Client: I have a nanobody designed against an ester cyclase from Pedosphaera parvula.

Target: MRNGRTTLYNLMAKENATVVARWFEEVWNQGKVSTINELMAKDGLAYGLGAGPIHGPKGFLPFFQQIKSAFPDVNIKCEQFVTEGDLVATRWSATMTHGGHFLGKESTGKQVKTDGMSICRIRDGQILESWNNWDLHGVMQQLG

Starting design: EVQLVESGGGLVQAGGSLRLSCVASGILSADSLLAWYRQPPGNERDWVATIVNGGTEYADSVKGRFTVSRDNAKNTLYLQMNSLEPEDTATYYCWDIISNIWGQGTLVTVSS

Backbone model:
């Protein structure tokens, strides 16, 4: 039998990557609000998406709605995952069309590309904390 | 590039069983994360199960009735569906999470 502790640790890390993969696919690519409630902890915190942390699924919903309203066809690909313990990091890329109001700009119809990185702490199959950075500057430059 | 093709769908009576297959026609990573999703008629695509190297996860609605497995020699992902209910009626898709490749789906209809 392989070292049970090490094998369980590695299995848990890969299972945590599944939570993050489902988040990006279901929330952003499919626009499923129910996944926000399923996969974000009620006491969860998301950093890097606004002036302060976003609190829980109810706090996340306005941010989600802002992005989906501006970029209804956003499509995110998680390019890589790195896992360690309860942490999952992903480098991701996105394509989207500027189809609604975003940061002082009305719809331009322009297709844009961006990328970013997120680190997520997973507790019991849910995102407890996330730290997010993305190339918003590059998006705004593409929008002109 | 990986291409995924689902098969094995069909019409089955409630209480019955089906085994779905998802055959990969390209190179799969040894650490591939593979999942089954289903889309009931007129509804959103729902997660069913994920298989990782050495482990499985299931949606609550299918635990105990569905089993996901993988045959690496045949490059095939399986979904064994037992005790089928009309609510299991859906198009079933396989998804390679890392490559972000979806199959075209196979329809399962469960009649009462």
């Amino acid at each position: 039998m392989r070292n049970g502790r090490t094998t369980l640790y590695n299995l848990m890390a890969k299972e945590n990557a599944t939570v993050v993969a489902r988040w990006f696919e279901e929330v952003w690519n499919q626009g499923k609000v129910s996944t926000i409630n399923e996969l974000m902890a009620k006491d969860g915190l998301a950093y890097g998406l606004g002036a302060g942390p976003i609190h829980g699924p109810k706090g996340f919903l306005p941010f989600f709605q802002q992005i989906k309203s501006a970029f209804p066809d956003v499509n995110i690909k998680c390019e890589q995952f790195v896992t360690e313990g309860d942490l999952v990091a992903t480098r991701w890329s996105a394509t989207m069309t500027h189809g609604g109001h975003f940061l002082g700009k009305e719809s331009t119809g322009k297709q844009v590309k961006t990328d970013g990185m997120s680190i997520c702490r997973i507790r019991d199959g849910q995102i407890l904390e996330s730290w997010n950075n993305w190339d918003l500057h590059g998006v705004m430059q593409q929008l002109g | 590039e990986v291409q995924l093709v689902e098969s094995g769908g069909g019409l089955v009576q409630a209480g019955g069983s089906l085994r779905l297959s998802c055959v990969a026609s390209g190179i799969l990573s040894a650490d591939s994360l593979l999942a089954w999703y289903r889309q009931p008629p007129g509804n959103e695509r729902d997660w069913v199960a994920t298989i990782v190297n050495g482990g499985t996860e299931y949606a609550d609605s299918v635990k105990g009735r569905f089993t996901v497995s993988r045959d690496n020699a045949k490059n095939t992902l399986y979904l064994q569906m037992n005790s089928l209910e009309p609510e299991d009626t859906a198009t079933y898709y396989c998804w390679d999470i890392i490559s972000n490749i979806w199959g075209q789906g196979t329809l399962v209809t469960v009649s009462s």

How does it sit?

Consultant: All poses and binding effects here are computed predictions, not laboratory measurements. Numbering is sequential along each chain, with no antibody scheme.

The binder lies along a target helix. Its D31 forms a salt bridge with the target's K14, its V52 and T50 rest on K14 and T18, and its E57 sits near the like-charged E15. Binder framework residues Y37, W47 and W102 meet the target's E26, R22 and E25, while E44, R45 and D46 surround its K32. In CDR3, W95, I98 and N100 contact the target's E25, F81 and K77. This design is the reference until a candidate outperforms it.

Client: What do the binder mutations V52N+G54M+W95R do?

Consultant: They give a predicted loss, with no reliable pose. Removing the nonpolar contacts with the target's K14 and E25 may matter, even though arginine could in principle pair with glutamate.

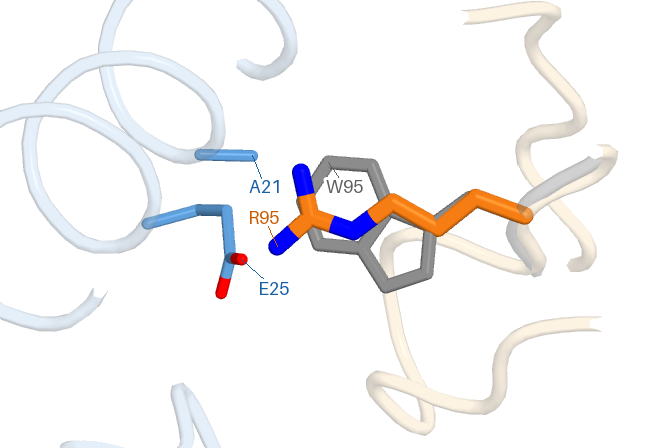
W95R is overlaid on the reference pose near target A21 and E25, with the old side chain gray, the new orange and the target blue. Dashes in these pictures mark polar contacts in a single prediction; the text goes by what most predictions agree on, which may be fewer bonds.

Client: And L33S+G54P?

Consultant: That is predicted to be deleterious. The binder's L33 grazes the target's K14, A17 and T18. Serine offers less nonpolar surface and proline may strain CDR2, but the new placement is uncertain.

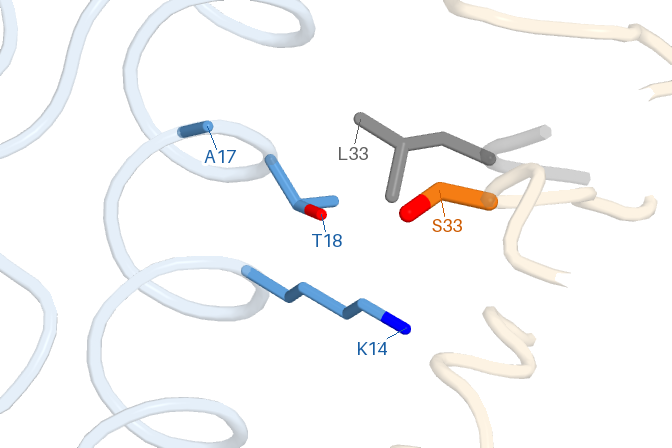
L33S is shown with target K14, A17 and T18.

Client: G55M+N100K?

Consultant: A predicted loss, without a dependable pose. Lysine replaces an asparagine lying against the target's K77, so repulsion is plausible, as is crowding by methionine near its L11.

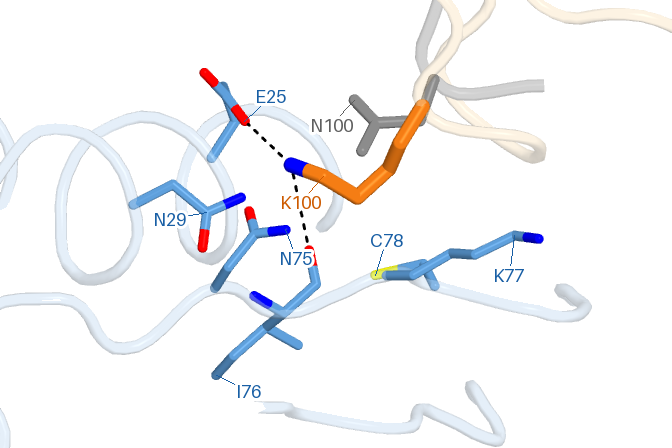
N100K appears among target residues including E25, N75 and K77.

Client: What about A30S+D31N+V52K?

Consultant: This candidate is predicted to be deleterious. Its pose is unresolved, but it removes the charged partner of the target's K14 and adds a positive charge nearby.

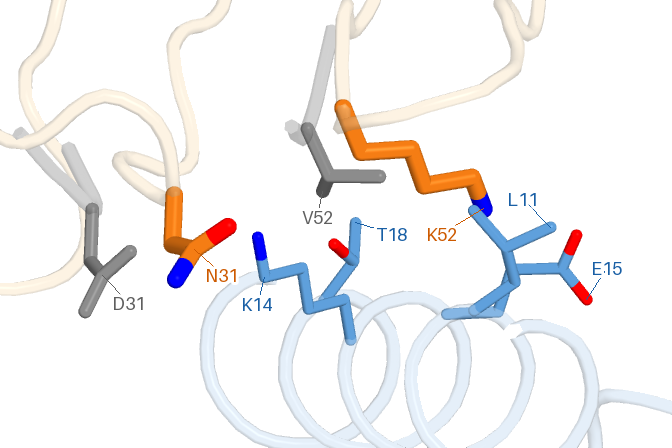
V52K and D31N are drawn with target L11, K14, E15 and T18.

Client: L33G+G54T?

Consultant: The pair brings a predicted loss. Glycine removes the leucine's light contact with the target helix, a possible cause that the uncertain pose cannot confirm.

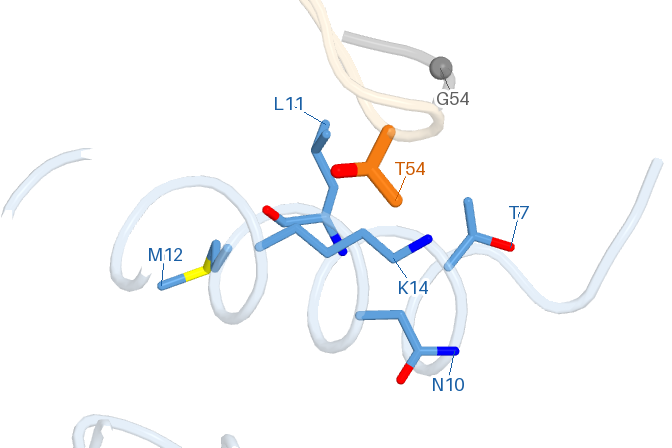
G54T is overlaid on the reference pose near target N10, L11 and K14.

Client: How does D31N+I98S fare?

Consultant: It is predicted to be deleterious, and no clear pose emerges. It presumably gives up both the salt bridge to the target's K14 and the packing against its F81.

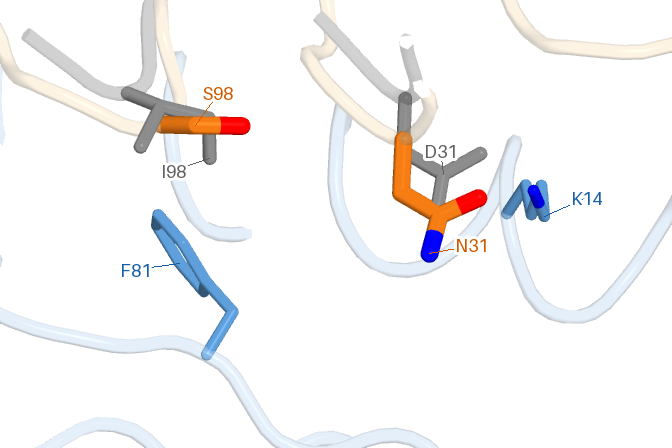
I98S and D31N are shown with target F81 and K14.

Client: L33V+N53W?

Consultant: Another predicted loss. Valine shortens the reach toward the helix, and tryptophan may be too bulky where asparagine skims the target's L11 and K14. No trustworthy pose settles it.

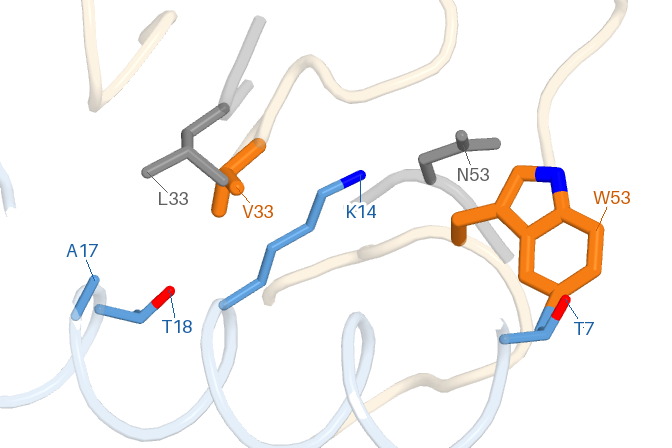
N53W and L33V appear with target T7, K14, A17 and T18.

Client: D31N+V52K+N53D?

Consultant: These are predicted to be deleterious, leaving the placement unclear. All three positions border the target's K14, where the new aspartate may not offset a lost acid and an added lysine.

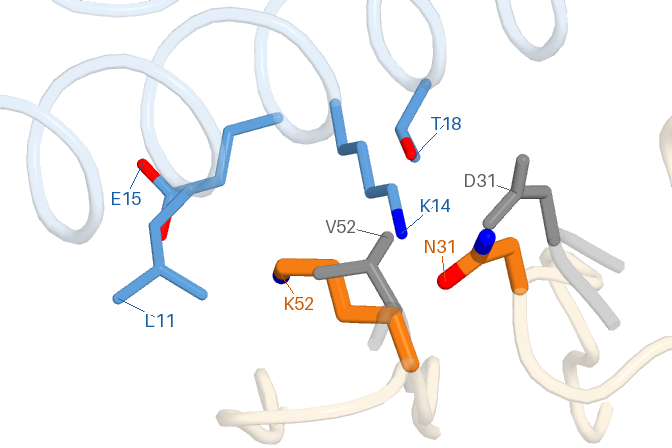
D31N and V52K are shown with target L11, K14, E15 and T18.

Client: L33F+I98G+S99Q?

Consultant: A large predicted gain, and this becomes the reference. Where leucine only grazes the helix, the binder's F33 nestles against the target's A17, A21 and F81. Alanines leave room for a ring, and F81 offers an aromatic partner. In the binder, G98 gives up contact with F81 while I97 takes it on, Q99 remains marginal, and W47 reaches the target's T18. The D31 salt bridge disappears. F33 looks like the main contributor, though this candidate does not isolate it.

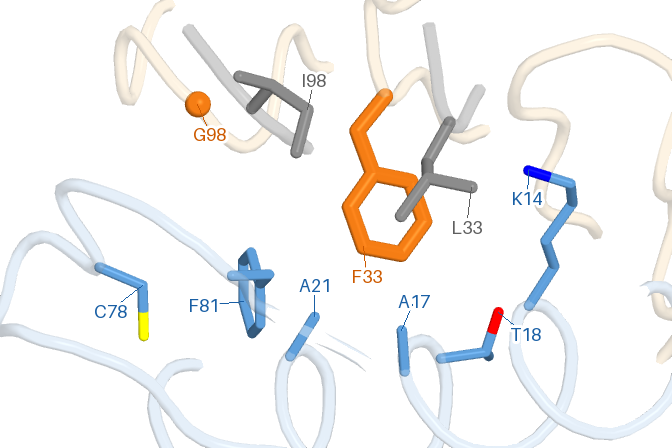
L33F and I98G are drawn with target residues including A17, A21 and F81.

Client: F33I+E57D?

Consultant: A large predicted loss, with no reliable pose. Isoleucine probably cannot fill the ring's space beside the target's A17, A21 and F81, and aspartate keeps a negative charge near its E15.

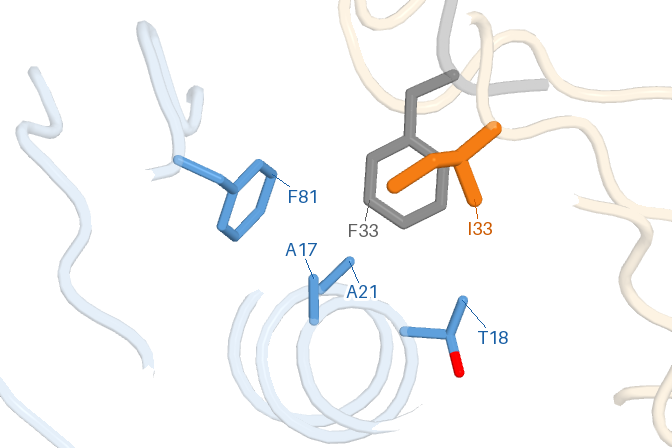
F33I appears with target A17, T18, A21 and F81.

Client: What about N53D+G55A?

Consultant: It is predicted to be beneficial, and both mutations join the reference. The old residues only brush the target's K14. Now D53 lies against it and forms a salt bridge, while A55 contacts both it and the target's L11. This plausibly suits lysine's charged tip and nonpolar stem.

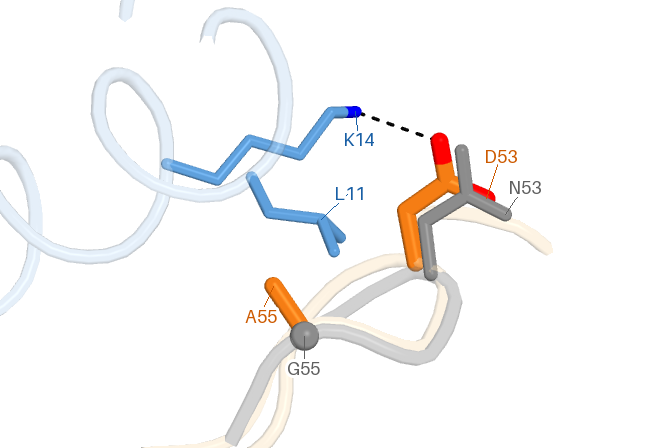
N53D and G55A are shown with target L11 and K14.

Client: D31N+D53G+I97N?

Consultant: That is predicted to be strongly deleterious. The binder's position 53 trades its salt bridge with the target's K14 for a backbone hydrogen bond, and polar N97 hardly reaches the target's A21 and F81, which isoleucine covers. Either could be costly. Position 31 has no stable contact before or after.

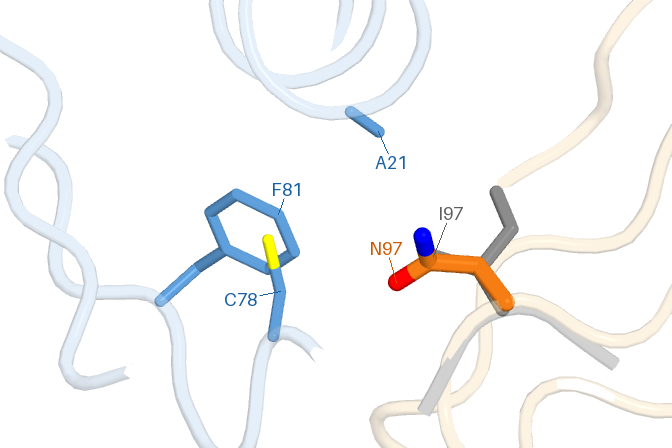
I97N is drawn with target A21, C78 and F81.

Client: D53Y+W95Y?

Consultant: The result is a large predicted loss. Y53 still leans on the target's K14 but lacks the salt bridge. The smaller ring at 95 keeps contact with the target's E25 and adds a hydrogen bond, apparently insufficient compensation.

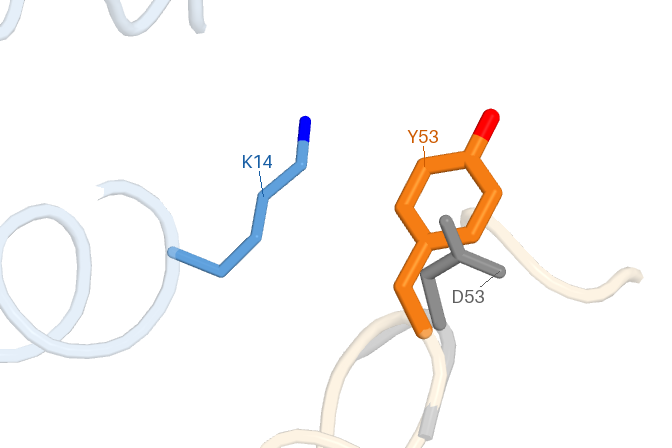
D53Y appears beside target K14.

Client: S29I+F33T+V52K?

Consultant: This is predicted to be strongly deleterious, and its pose is uncertain. Threonine removes the ring beside the target's F81, and lysine may repel its K14. The binder's S29 has no lasting contact to lose.

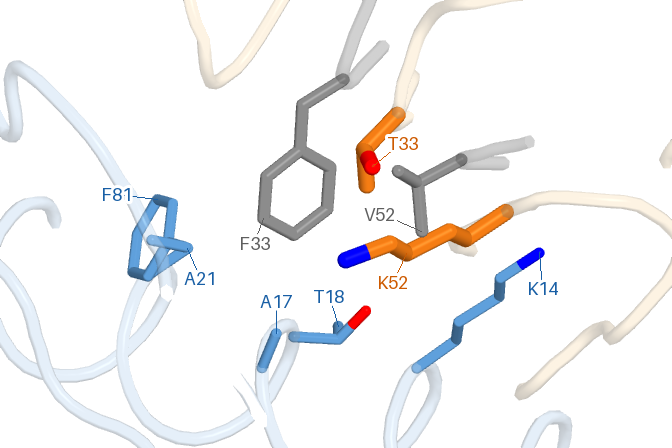
F33T and V52K are shown with target residues including K14, A21 and F81.

Client: T56I+E57S?

Consultant: A predicted gain, so the reference takes both. Serine only lightly touches the target's E15 and T18, probably relieving the repulsion between the binder's E57 and that E15. Position 56 just skims E15 either way.

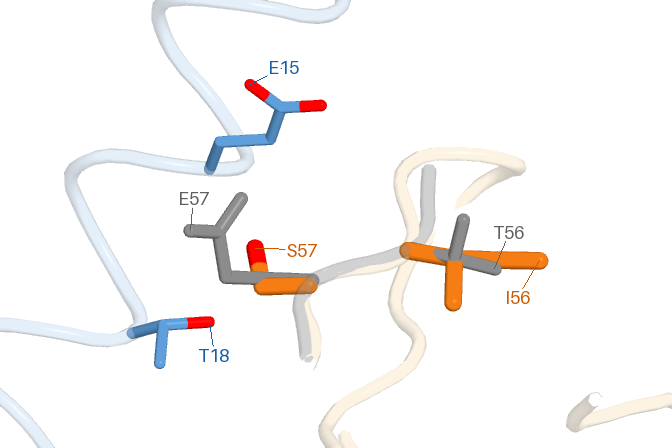
E57S and T56I are drawn with target E15 and T18.

Client: F33Y+V52K+I56R?

Consultant: They produce a large predicted loss. Y33 keeps the target's A17 and F81 but loses T18 and A21, perhaps because its hydroxyl fits poorly. K52 takes valine's place against the target's like-charged K14, and the binder's A55 loses its packing there. Position 56 stays peripheral.

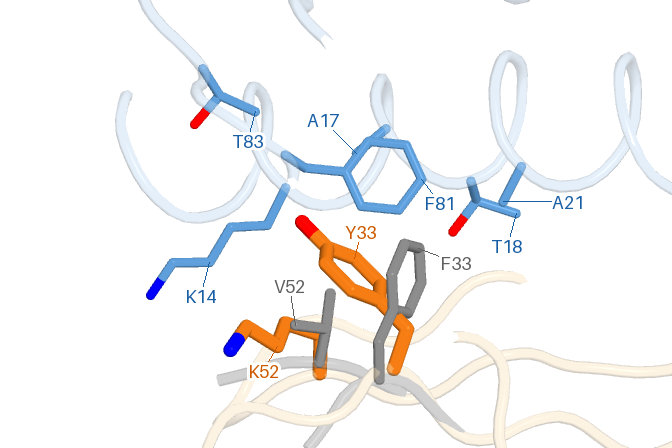
F33Y and V52K appear with target residues including K14, A17 and F81.

Client: F33W+T50Y+G54L?

Consultant: It is predicted to be strongly deleterious, which the contacts do not readily explain. W33 retains the ring's partners and adds a hydrogen bond to the target's T18, which position 50 still touches. The binder's D31 regains its salt bridge, and W95 reaches the target's A21. However, W47 loses the target's T18, L54 has no stable contact, and A55 loses L11 and K14, so the added bulk may displace CDR2.

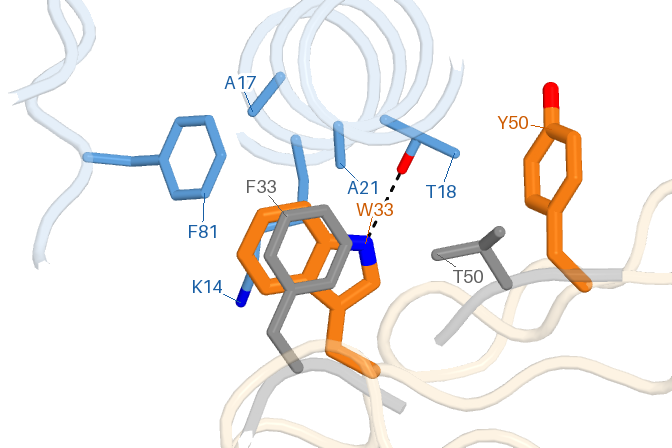
F33W and T50Y are shown with target residues including T18, A21 and F81.

Client: Which design comes out best?

Consultant: The one carrying L33F+N53D+G55A+T56I+E57S+I98G+S99Q. It shows a large predicted gain over the start, with a confidently modelled interface.

Final design: EVQLVESGGGLVQAGGSLRLSCVASGILSADSFLAWYRQPPGNERDWVATIVDGAISYADSVKGRFTVSRDNAKNTLYLQMNSLEPEDTATYYCWDIGQNIWGQGTLVTVSS

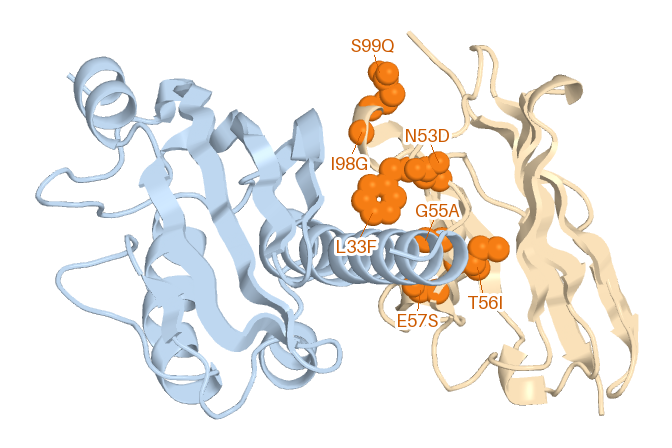
The final complex shows the target in pale blue and the binder in pale orange, with side chains that differ from the start as orange spheres.

Client: So what does this target want from a binder?

Consultant: The predictions favor nonpolar cover for the target's A17, A21 and F81, supplied by phenylalanine at binder position 33 with isoleucine at 97. Around the target's K14, they favor aspartate at 53 and compact nonpolar residues, V52 and A55. D53 still touches K14 in the final model, though the salt bridge is absent there. Near the target's E15, they favor a small neutral residue at 57.

The rest of the interface persists from the start: binder W47 and T50 on the target's R22 and T18, W95 and W102 on its E25, Y37 on its E26, N100 on its K77, and residues 44 to 46 around its K32.

The predictions disfavor lysine at 52, a polar residue at 97, removing the acid at 53, and replacing F33, even with another aromatic. Every candidate combines mutations, so each of these single-position preferences remains an inference.